# Shaping a nanobody against a Tudor domain protein

Our target is the hypervirulence associated protein TUDOR domain-containing protein from Saccharomonospora xinjiangensis.

Target sequence: MTEFKKGDRVRWDAGNQSSVGTVEEKITSETRAAGRTVRASEEHPQYLVRSEKTGRTAVHHPDKLHKAD

Starting nanobody, numbered sequentially along the chain: DVQLVESGGGSVQAGGSLRLSCAASGRTSSIFSMAWFRQAPGKEREFVVAITRSSGIASYADSVKGRFTISVDNAKDTVYLQMNSLKPEDTAVYYCAAELRGLSSDGGFDYWGLGTQVTVSS

Predicted structure:
């Protein structure tokens, strides 16, 4: 069971590149984030992350995120 | 509408310090995060740091970690960038930016200041 907290440094793939950033929010219900409607639930949460390269936010499922050092 | 005004730029020798300020005005209660970007001549604008107002969580570009610190004064709707151990490659126009939640489709920043020049000489 993969779980992340606010402030965790994480890595994910975006297209042909790997991104590193910070977890800003755990999303557990339908909400607006990163310019779209995110359909998350308590059973299937998603995470708002901010890229340290671009400063842009994105929302990802936990299986797309990995802890970074 | 949100307006952002940067200040605190200037010239300093390598190894020196500067502190930038960005004062926000207008509909500031809608701001989710504030950020600093910079652009050197002939280069693309690059991300420096962002801070989320509600959590106080800051995200730094790797090139400035350990040298730059962002802080916020919510009573004044102002963010500060303390820049220490400055290097010539930090020379750029520094822009303040603000993000409103859910507005930008690319997760980017919605409002921008006009910038303040930072020059670091060797």
């Amino acid at each position: 069971m993969t779980e992340f907290k606010k402030g965790d440094r994480v890595r994910w793939d975006a297209g042909n590149q790997s991104s590193v950033g910070t977890v800003e929010e755990k999303i557990t219900s339908e909400t607006r984030a990163a310019g779209r409607t995110v359909r998350a639930s308590e059973e299937h949460p998603q995470y708002l992350v901010r890229s340290e390269k671009t400063g842009r936010t994105a929302v990802h499922h936990p299986d797309k995120l990995h802890k970074a050092d | 509408d949100v307006q952002l005004v940067e200040s605190g730029g200037g010239s300093v020798q390598a190894g020196g310090s500067l502190r930038l300020s960005c004062a926000a005005s207008g509909r500031t209660s809608s701001i989710f995060s504030m950020a600093w970007f910079r652009q050197a001549p002939g280069k693309e604008r690059e991300f420096v740091v962002a801070i989320t107002r509600s959590s106080g969580i800051a995200s730094y570009a790797d090139s400035v970690k350990g040298r730059f610190t962002i802080s916020v004064d919510n009573a004044k709707d102002t963010v500060y960038l303390q820049m220490n151990s400055l290097k010539p490659e930090d020379t750029a126009v520094y822009y303040c930016a603000a993000e409103l939640r859910g507005l930008s489709s690319d997760g980017g920043f919605d409002y921008w200041g006009l910038g303040t020049q930072v020059t670091v000489s060797s």

Nobody has measured binding here: every structure and outcome is a computed prediction.

## 1. Gly107Asp/Phe109Met

We begin in CDR3 with Gly107Asp/Phe109Met, and predicted binding is weaker than for the parent, our best design so far. Gly107 had made a main-chain hydrogen bond with target Thr57, while Phe109 grazed target Arg50 and Gly55. The variant cannot be placed reliably, and either mutation could be responsible.

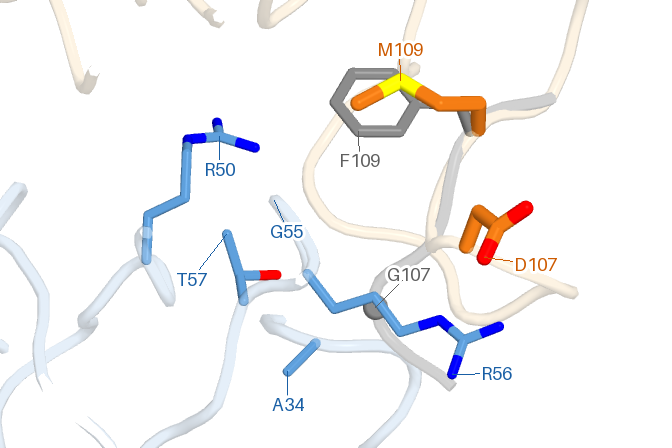
Gly107Asp/Phe109Met laid onto the parent's pose near target Arg50 and Thr57, with old side chains gray, new ones orange and target residues blue. In every panel, a dashed line is a polar contact in that particular model; only those that persist from model to model count as bonds in the text.

## 2. Leu103Arg/Ser105Arg

In the same loop, Leu103Arg/Ser105Arg is superior by the score and becomes the parent. Position 103 has no lasting contact before or after, and 105 still only brushes target Ala34 and Gly35. The contacts don't explain this gain.

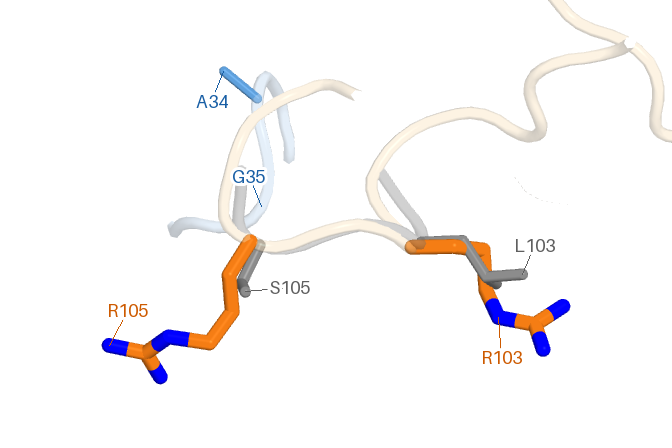
Leu103Arg/Ser105Arg with target Ala34 and Gly35.

## 3. Ile57Val

Over in CDR2, Ile57Val scores about level, so we keep the parent. Valine rests against target Lys6 and Glu24 as isoleucine did, and binder Ser55 now touches that lysine too. The extra carbon seems dispensable.

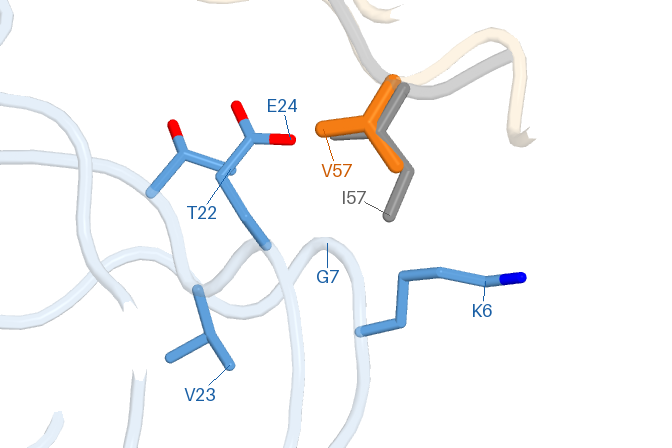
Ile57Val beside target Lys6 and Glu24.

## 4. Ser33Gln/Asp106Glu

With Ser33Gln/Asp106Glu, predicted binding is far weaker. Ser33 in CDR1 had hydrogen-bonded to target Arg50, and Asp106 in CDR3 skimmed target Arg56 and Thr57. With both lengthened, no dependable arrangement emerges. Glutamine may crowd the arginine at 50, but we can't separate the mutations.

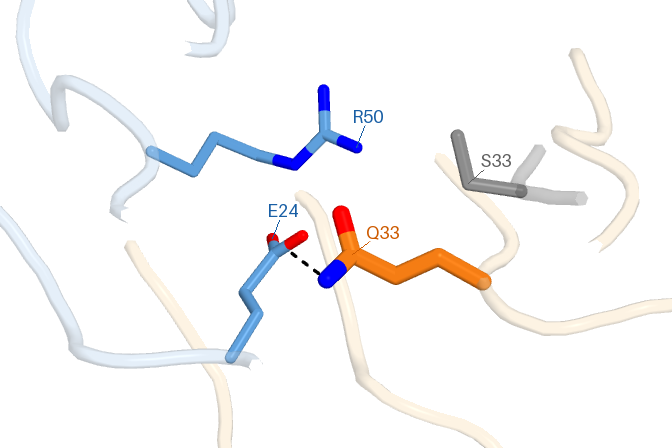
Ser33Gln near target Glu24 and Arg50.

## 5. Ser33Thr/Ser104Gly

This step, Ser33Thr/Ser104Gly, is inferior by the score. Threonine keeps the bond to target Arg50 and adds packing. Binder Ile57 also gains contact with target Gly7, and binder Arg103 a salt bridge to target Glu25.

But consider CDR3: positions 102, 104 and 107 lose their backbone hydrogen bonds to target Arg32, Gly35 and Thr57, respectively. Perhaps the flexible glycine loosens the loop.

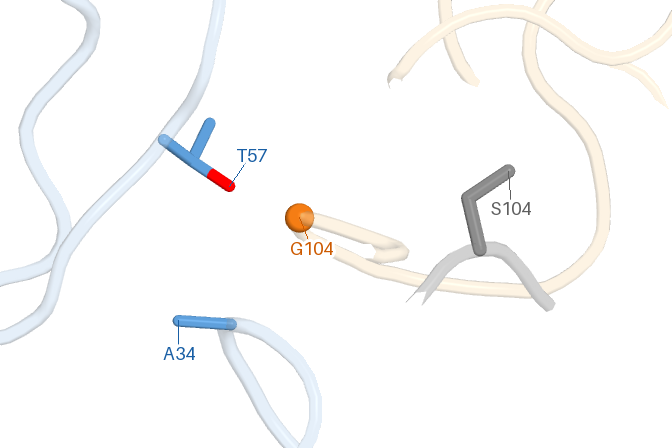
Ser104Gly near target Ala34 and Thr57, with the parent laid onto the new pose.

## 6. Phe32Trp

Phe32Trp in CDR1 leaves predicted binding essentially unchanged, and the parent stays. Phenylalanine sat against target Leu48, whereas tryptophan only grazes target Glu24, Glu25, Leu48 and Arg50. The larger ring apparently finds no better seat.

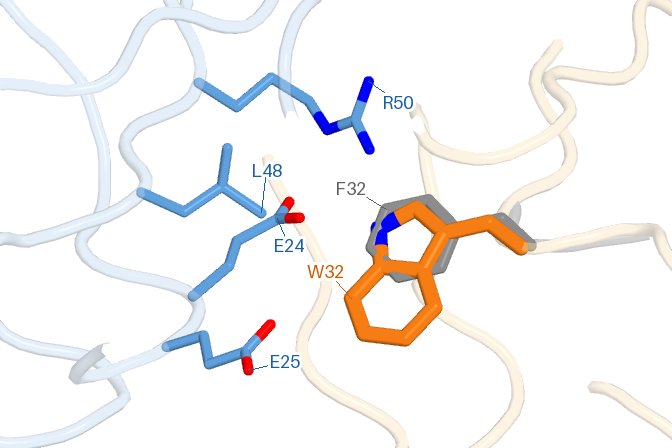
Phe32Trp among target Glu24, Glu25, Leu48 and Arg50.

## 7. Ser33Arg/Thr52Glu

Next comes Ser33Arg/Thr52Glu, far inferior by the score. Both original residues hydrogen-bonded to target Arg50, and Thr52 in CDR2 also to target Glu24. Now the docking is uncertain. Added bulk or like-charge repulsion from either mutation could account for that.

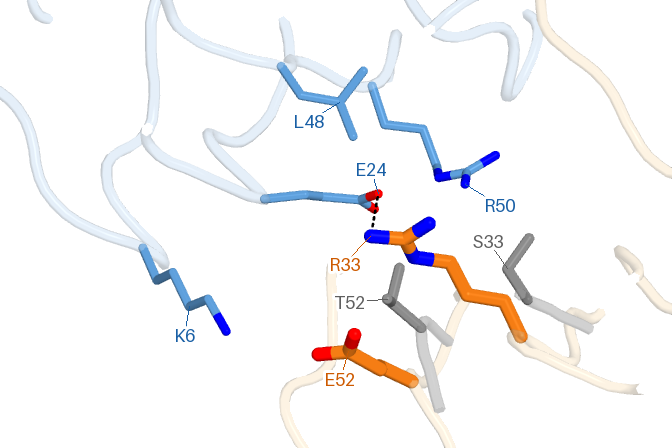
Ser33Arg/Thr52Glu with target Glu24 and Arg50.

## 8. Ile57Arg

Ile57Arg gives weaker predicted binding. Isoleucine lay against target Lys6 and Glu24; arginine lies against target Lys6 and Gly7, with no salt bridge. A positive charge beside that lysine is plausibly the cost.

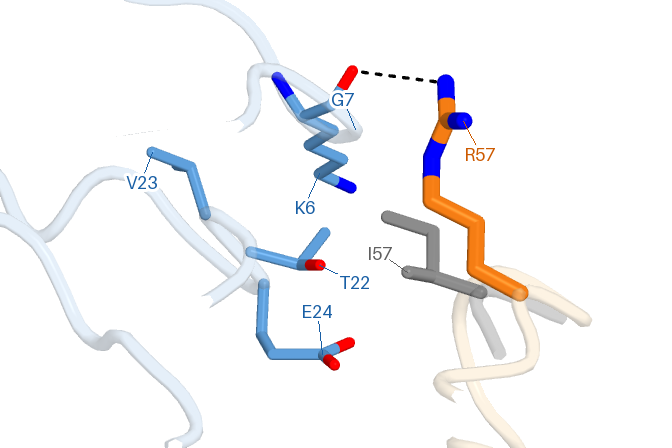
Ile57Arg near target Lys6, Gly7 and Glu24.

## 9. Phe32Leu/Gly108Leu

The pair Phe32Leu/Gly108Leu is inferior to the parent by the score. Phe32 had leaned on target Leu48, and Gly108 in CDR3 lightly touched target Arg56. The variant has no trustworthy placement, perhaps through losing the ring, perhaps through restricting the loop.

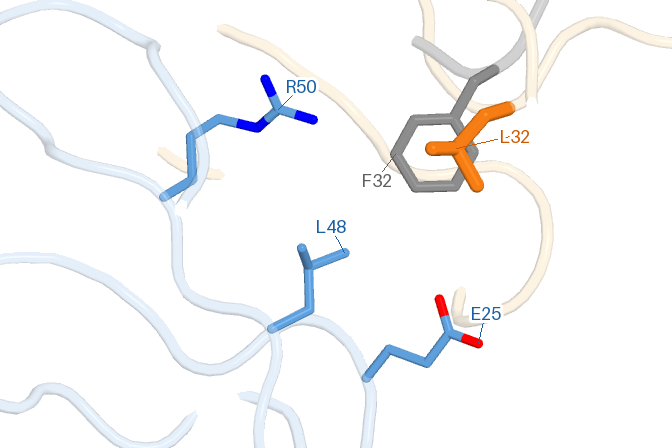
Phe32Leu beside target Glu25, Leu48 and Arg50.

## 10. Ser59Glu

Back in CDR2, Ser59Glu makes predicted binding much weaker. Serine was just within reach of target Thr22, Glu24 and Arg50; with glutamate, the complex is poorly defined. You might expect pairing with the arginine, but the long acid may be crowded, or repelled by target Glu24 and Glu52.

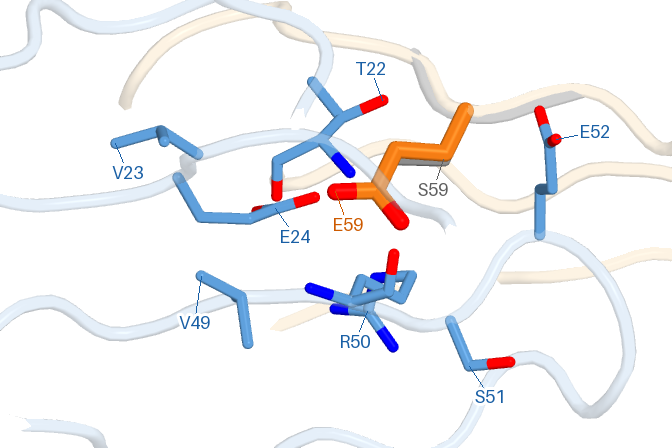
Ser59Glu laid onto the parent's pose near target Thr22, Glu24, Arg50 and Glu52.

## 11. Ala50Leu

Ala50Leu, also in CDR2, is far inferior by the score. The binder's alanine had set its methyl group against target Arg50. Leucine yields no reliable complex, which suggests there is little spare room.

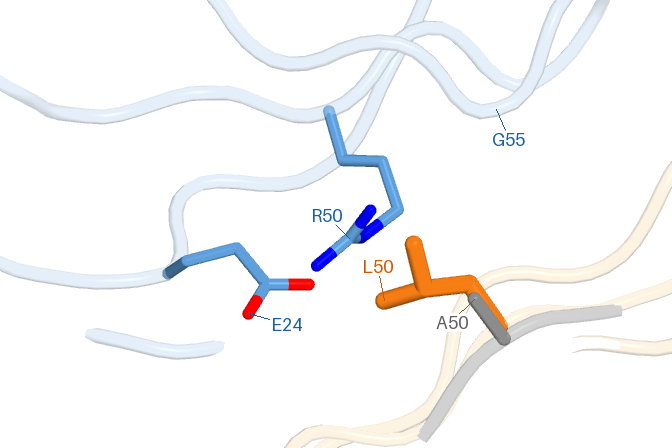
Ala50Leu laid onto the parent's pose by target Glu24, Arg50 and Gly55.

## 12. Ala50Glu

What about Ala50Glu? Predicted binding is again far weaker. Alanine's contact with target Arg50 gives way to an uncertain placement, despite the complementary charge. With a greasy and an acidic replacement both losing, size is the likely problem.

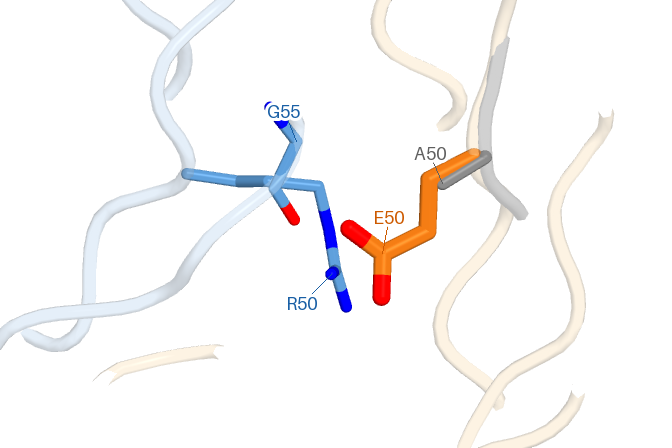
Ala50Glu laid onto the parent's pose by target Arg50 and Gly55.

## 13. Ile57Lys

Ile57Lys is inferior by the score. Where isoleucine met target Lys6 and Glu24, lysine leaves us without dependable contacts to inspect. Together with the arginine result, this suggests that long, positive side chains suit the spot poorly.

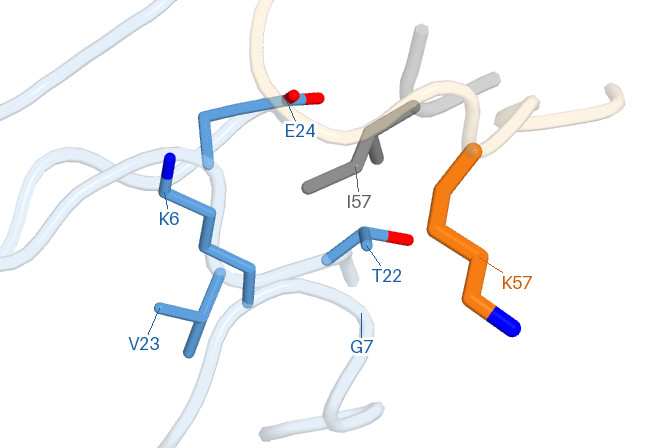
Ile57Lys with target Lys6 and Glu24.

## 14. Ser59Thr

With Ser59Thr, predicted binding is far stronger, and we have a new parent. Serine's contacts were marginal, but threonine hydrogen-bonds to target Thr22 and nestles against it and target Arg50 and Glu52. Elsewhere, binder Ile57 gains packing with target Gly7, and binder Asp106 with target Arg56. The added methyl probably fills a small gap while steadying the hydroxyl.

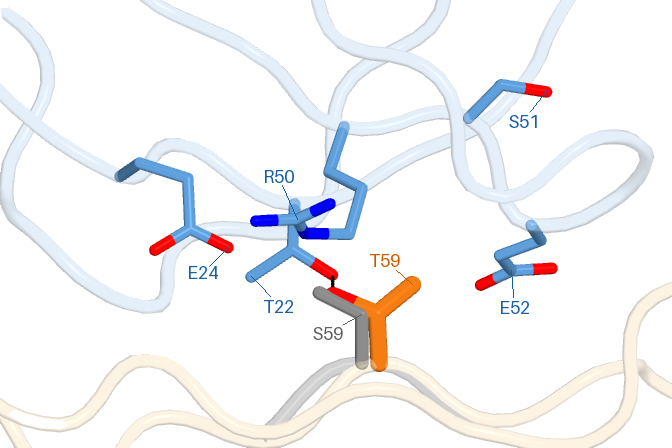
Ser59Thr among target Thr22, Arg50 and Glu52.

## 15. Gly107Tyr

Gly107Tyr proves inferior by the score. Glycine's backbone bonds to target Thr57 vanish, and tyrosine merely brushes target Arg56. The damage spreads: binder Ser104 loses its bond to target Gly35, and binder Phe32 and Asp106 lose their packing against target Leu48 and Arg56. A side chain here may block CDR3's close approach.

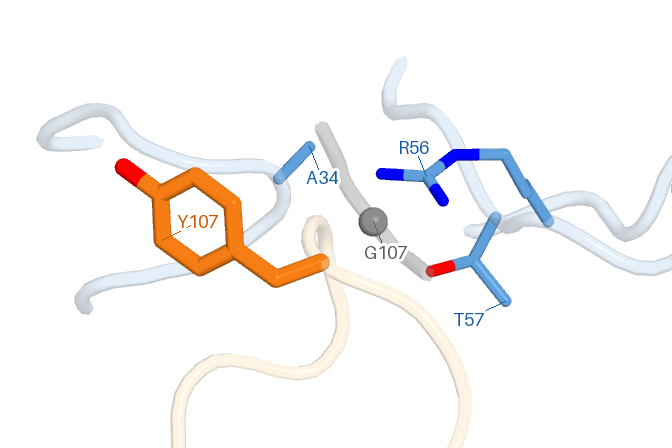
Gly107Tyr near target Ala34, Arg56 and Thr57.

## 16. Thr59Tyr

For Thr59Tyr, predicted binding is much weaker. Threonine had fitted among target Thr22, Arg50 and Glu52, and the variant finds no convincing fit. Tyrosine also has a hydroxyl, but carries it on a ring that is presumably too large.

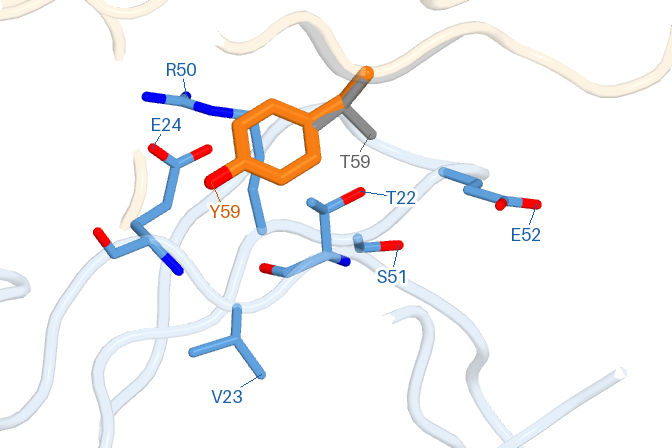
Thr59Tyr laid onto the parent's pose near target Thr22, Arg50 and Glu52.

## 17. Thr52Val

Thr52Val is superior by the score, and we carry it forward. Swapping hydroxyl for methyl preserves the branched shape and trades a hydrogen bond to target Glu24 for packing against it. Possibly that bond never repaid the cost of stripping water from the hydroxyl.

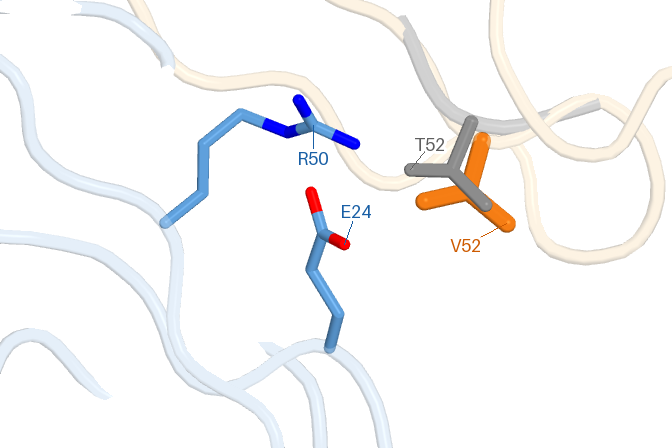
Thr52Val beside target Glu24 and Arg50.

## 18. Thr59Ser

The reversal Thr59Ser makes predicted binding weaker. Serine still contacts target Arg50, but loses the bond to target Thr22 and the packing against it and target Glu52. That supports our reading of threonine's methyl group.

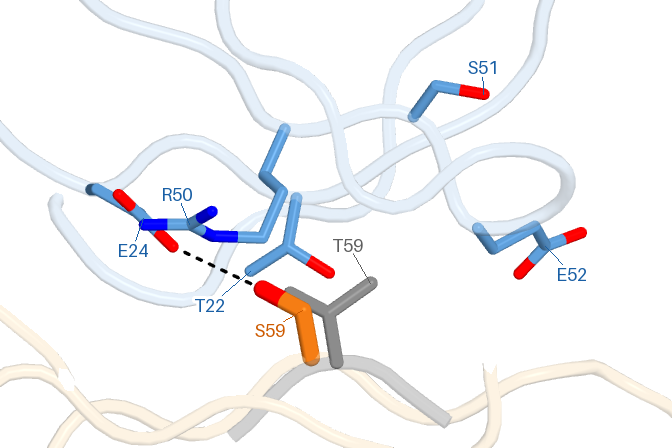
Thr59Ser with target Thr22, Arg50 and Glu52.

## 19. Ile57Val

On the current parent, Ile57Val is comparable by the score and is not kept. Isoleucine touches target Lys6 and Gly7, while valine touches target Lys6 and Glu24. Either branched hydrophobic residue seems to serve.

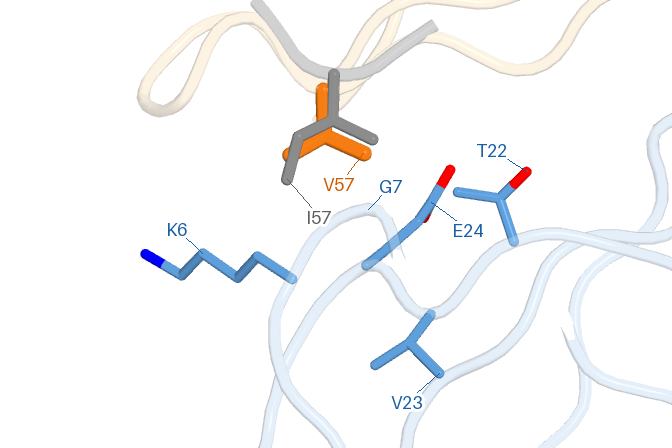
Ile57Val near target Lys6, Gly7 and Glu24.

## What this target wants

Our best design carries Thr52Val/Ser59Thr/Leu103Arg/Ser105Arg. Its interface is confidently modelled, and its predicted binding is far stronger than at the start.

Final sequence: DVQLVESGGGSVQAGGSLRLSCAASGRTSSIFSMAWFRQAPGKEREFVVAIVRSSGIATYADSVKGRFTISVDNAKDTVYLQMNSLKPEDTAVYYCAAELRGRSRDGGFDYWGLGTQVTVSS

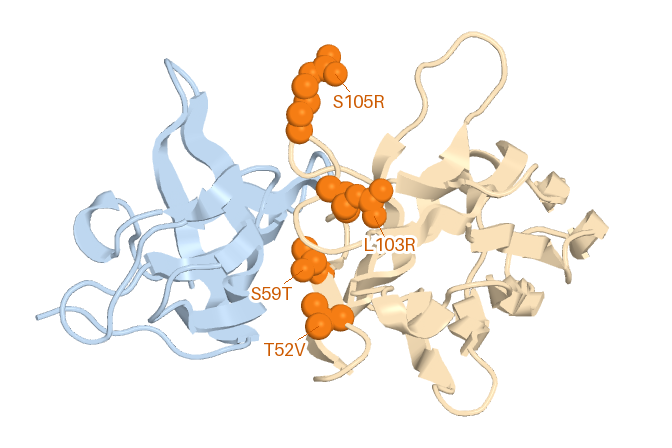
The final complex, with the target pale blue, the binder pale orange and the mutated side chains as orange spheres.

So what do the predictions favor? First, a close fit around target Arg50: from the binder, a small Ala50, a hydrogen-bonding Ser33, a salt-bridging Glu99, and Thr59, which also bonds to target Thr22.

Second, they favor nonpolar packing nearby: valine at binder position 52, isoleucine or valine at 57, and an aromatic ring at 32. In the untested framework, Phe47 covers target residues 52 to 55, and Lys65 pairs with target Glu52.

Third, they favor a CDR3 whose backbone can reach the target through Gly102, Ser104 and Gly107, with Arg101 and Asp106 forming salt bridges to target Glu25 and Arg56. The binder's arginines at 103 and 105 help as a pair, for reasons that remain unclear.

They disfavor bulky or acidic residues at binder positions 50 and 59, positive charge at 57, and replacing Gly107. Long side chains at 33 also look risky, though we have seen those only alongside other mutations.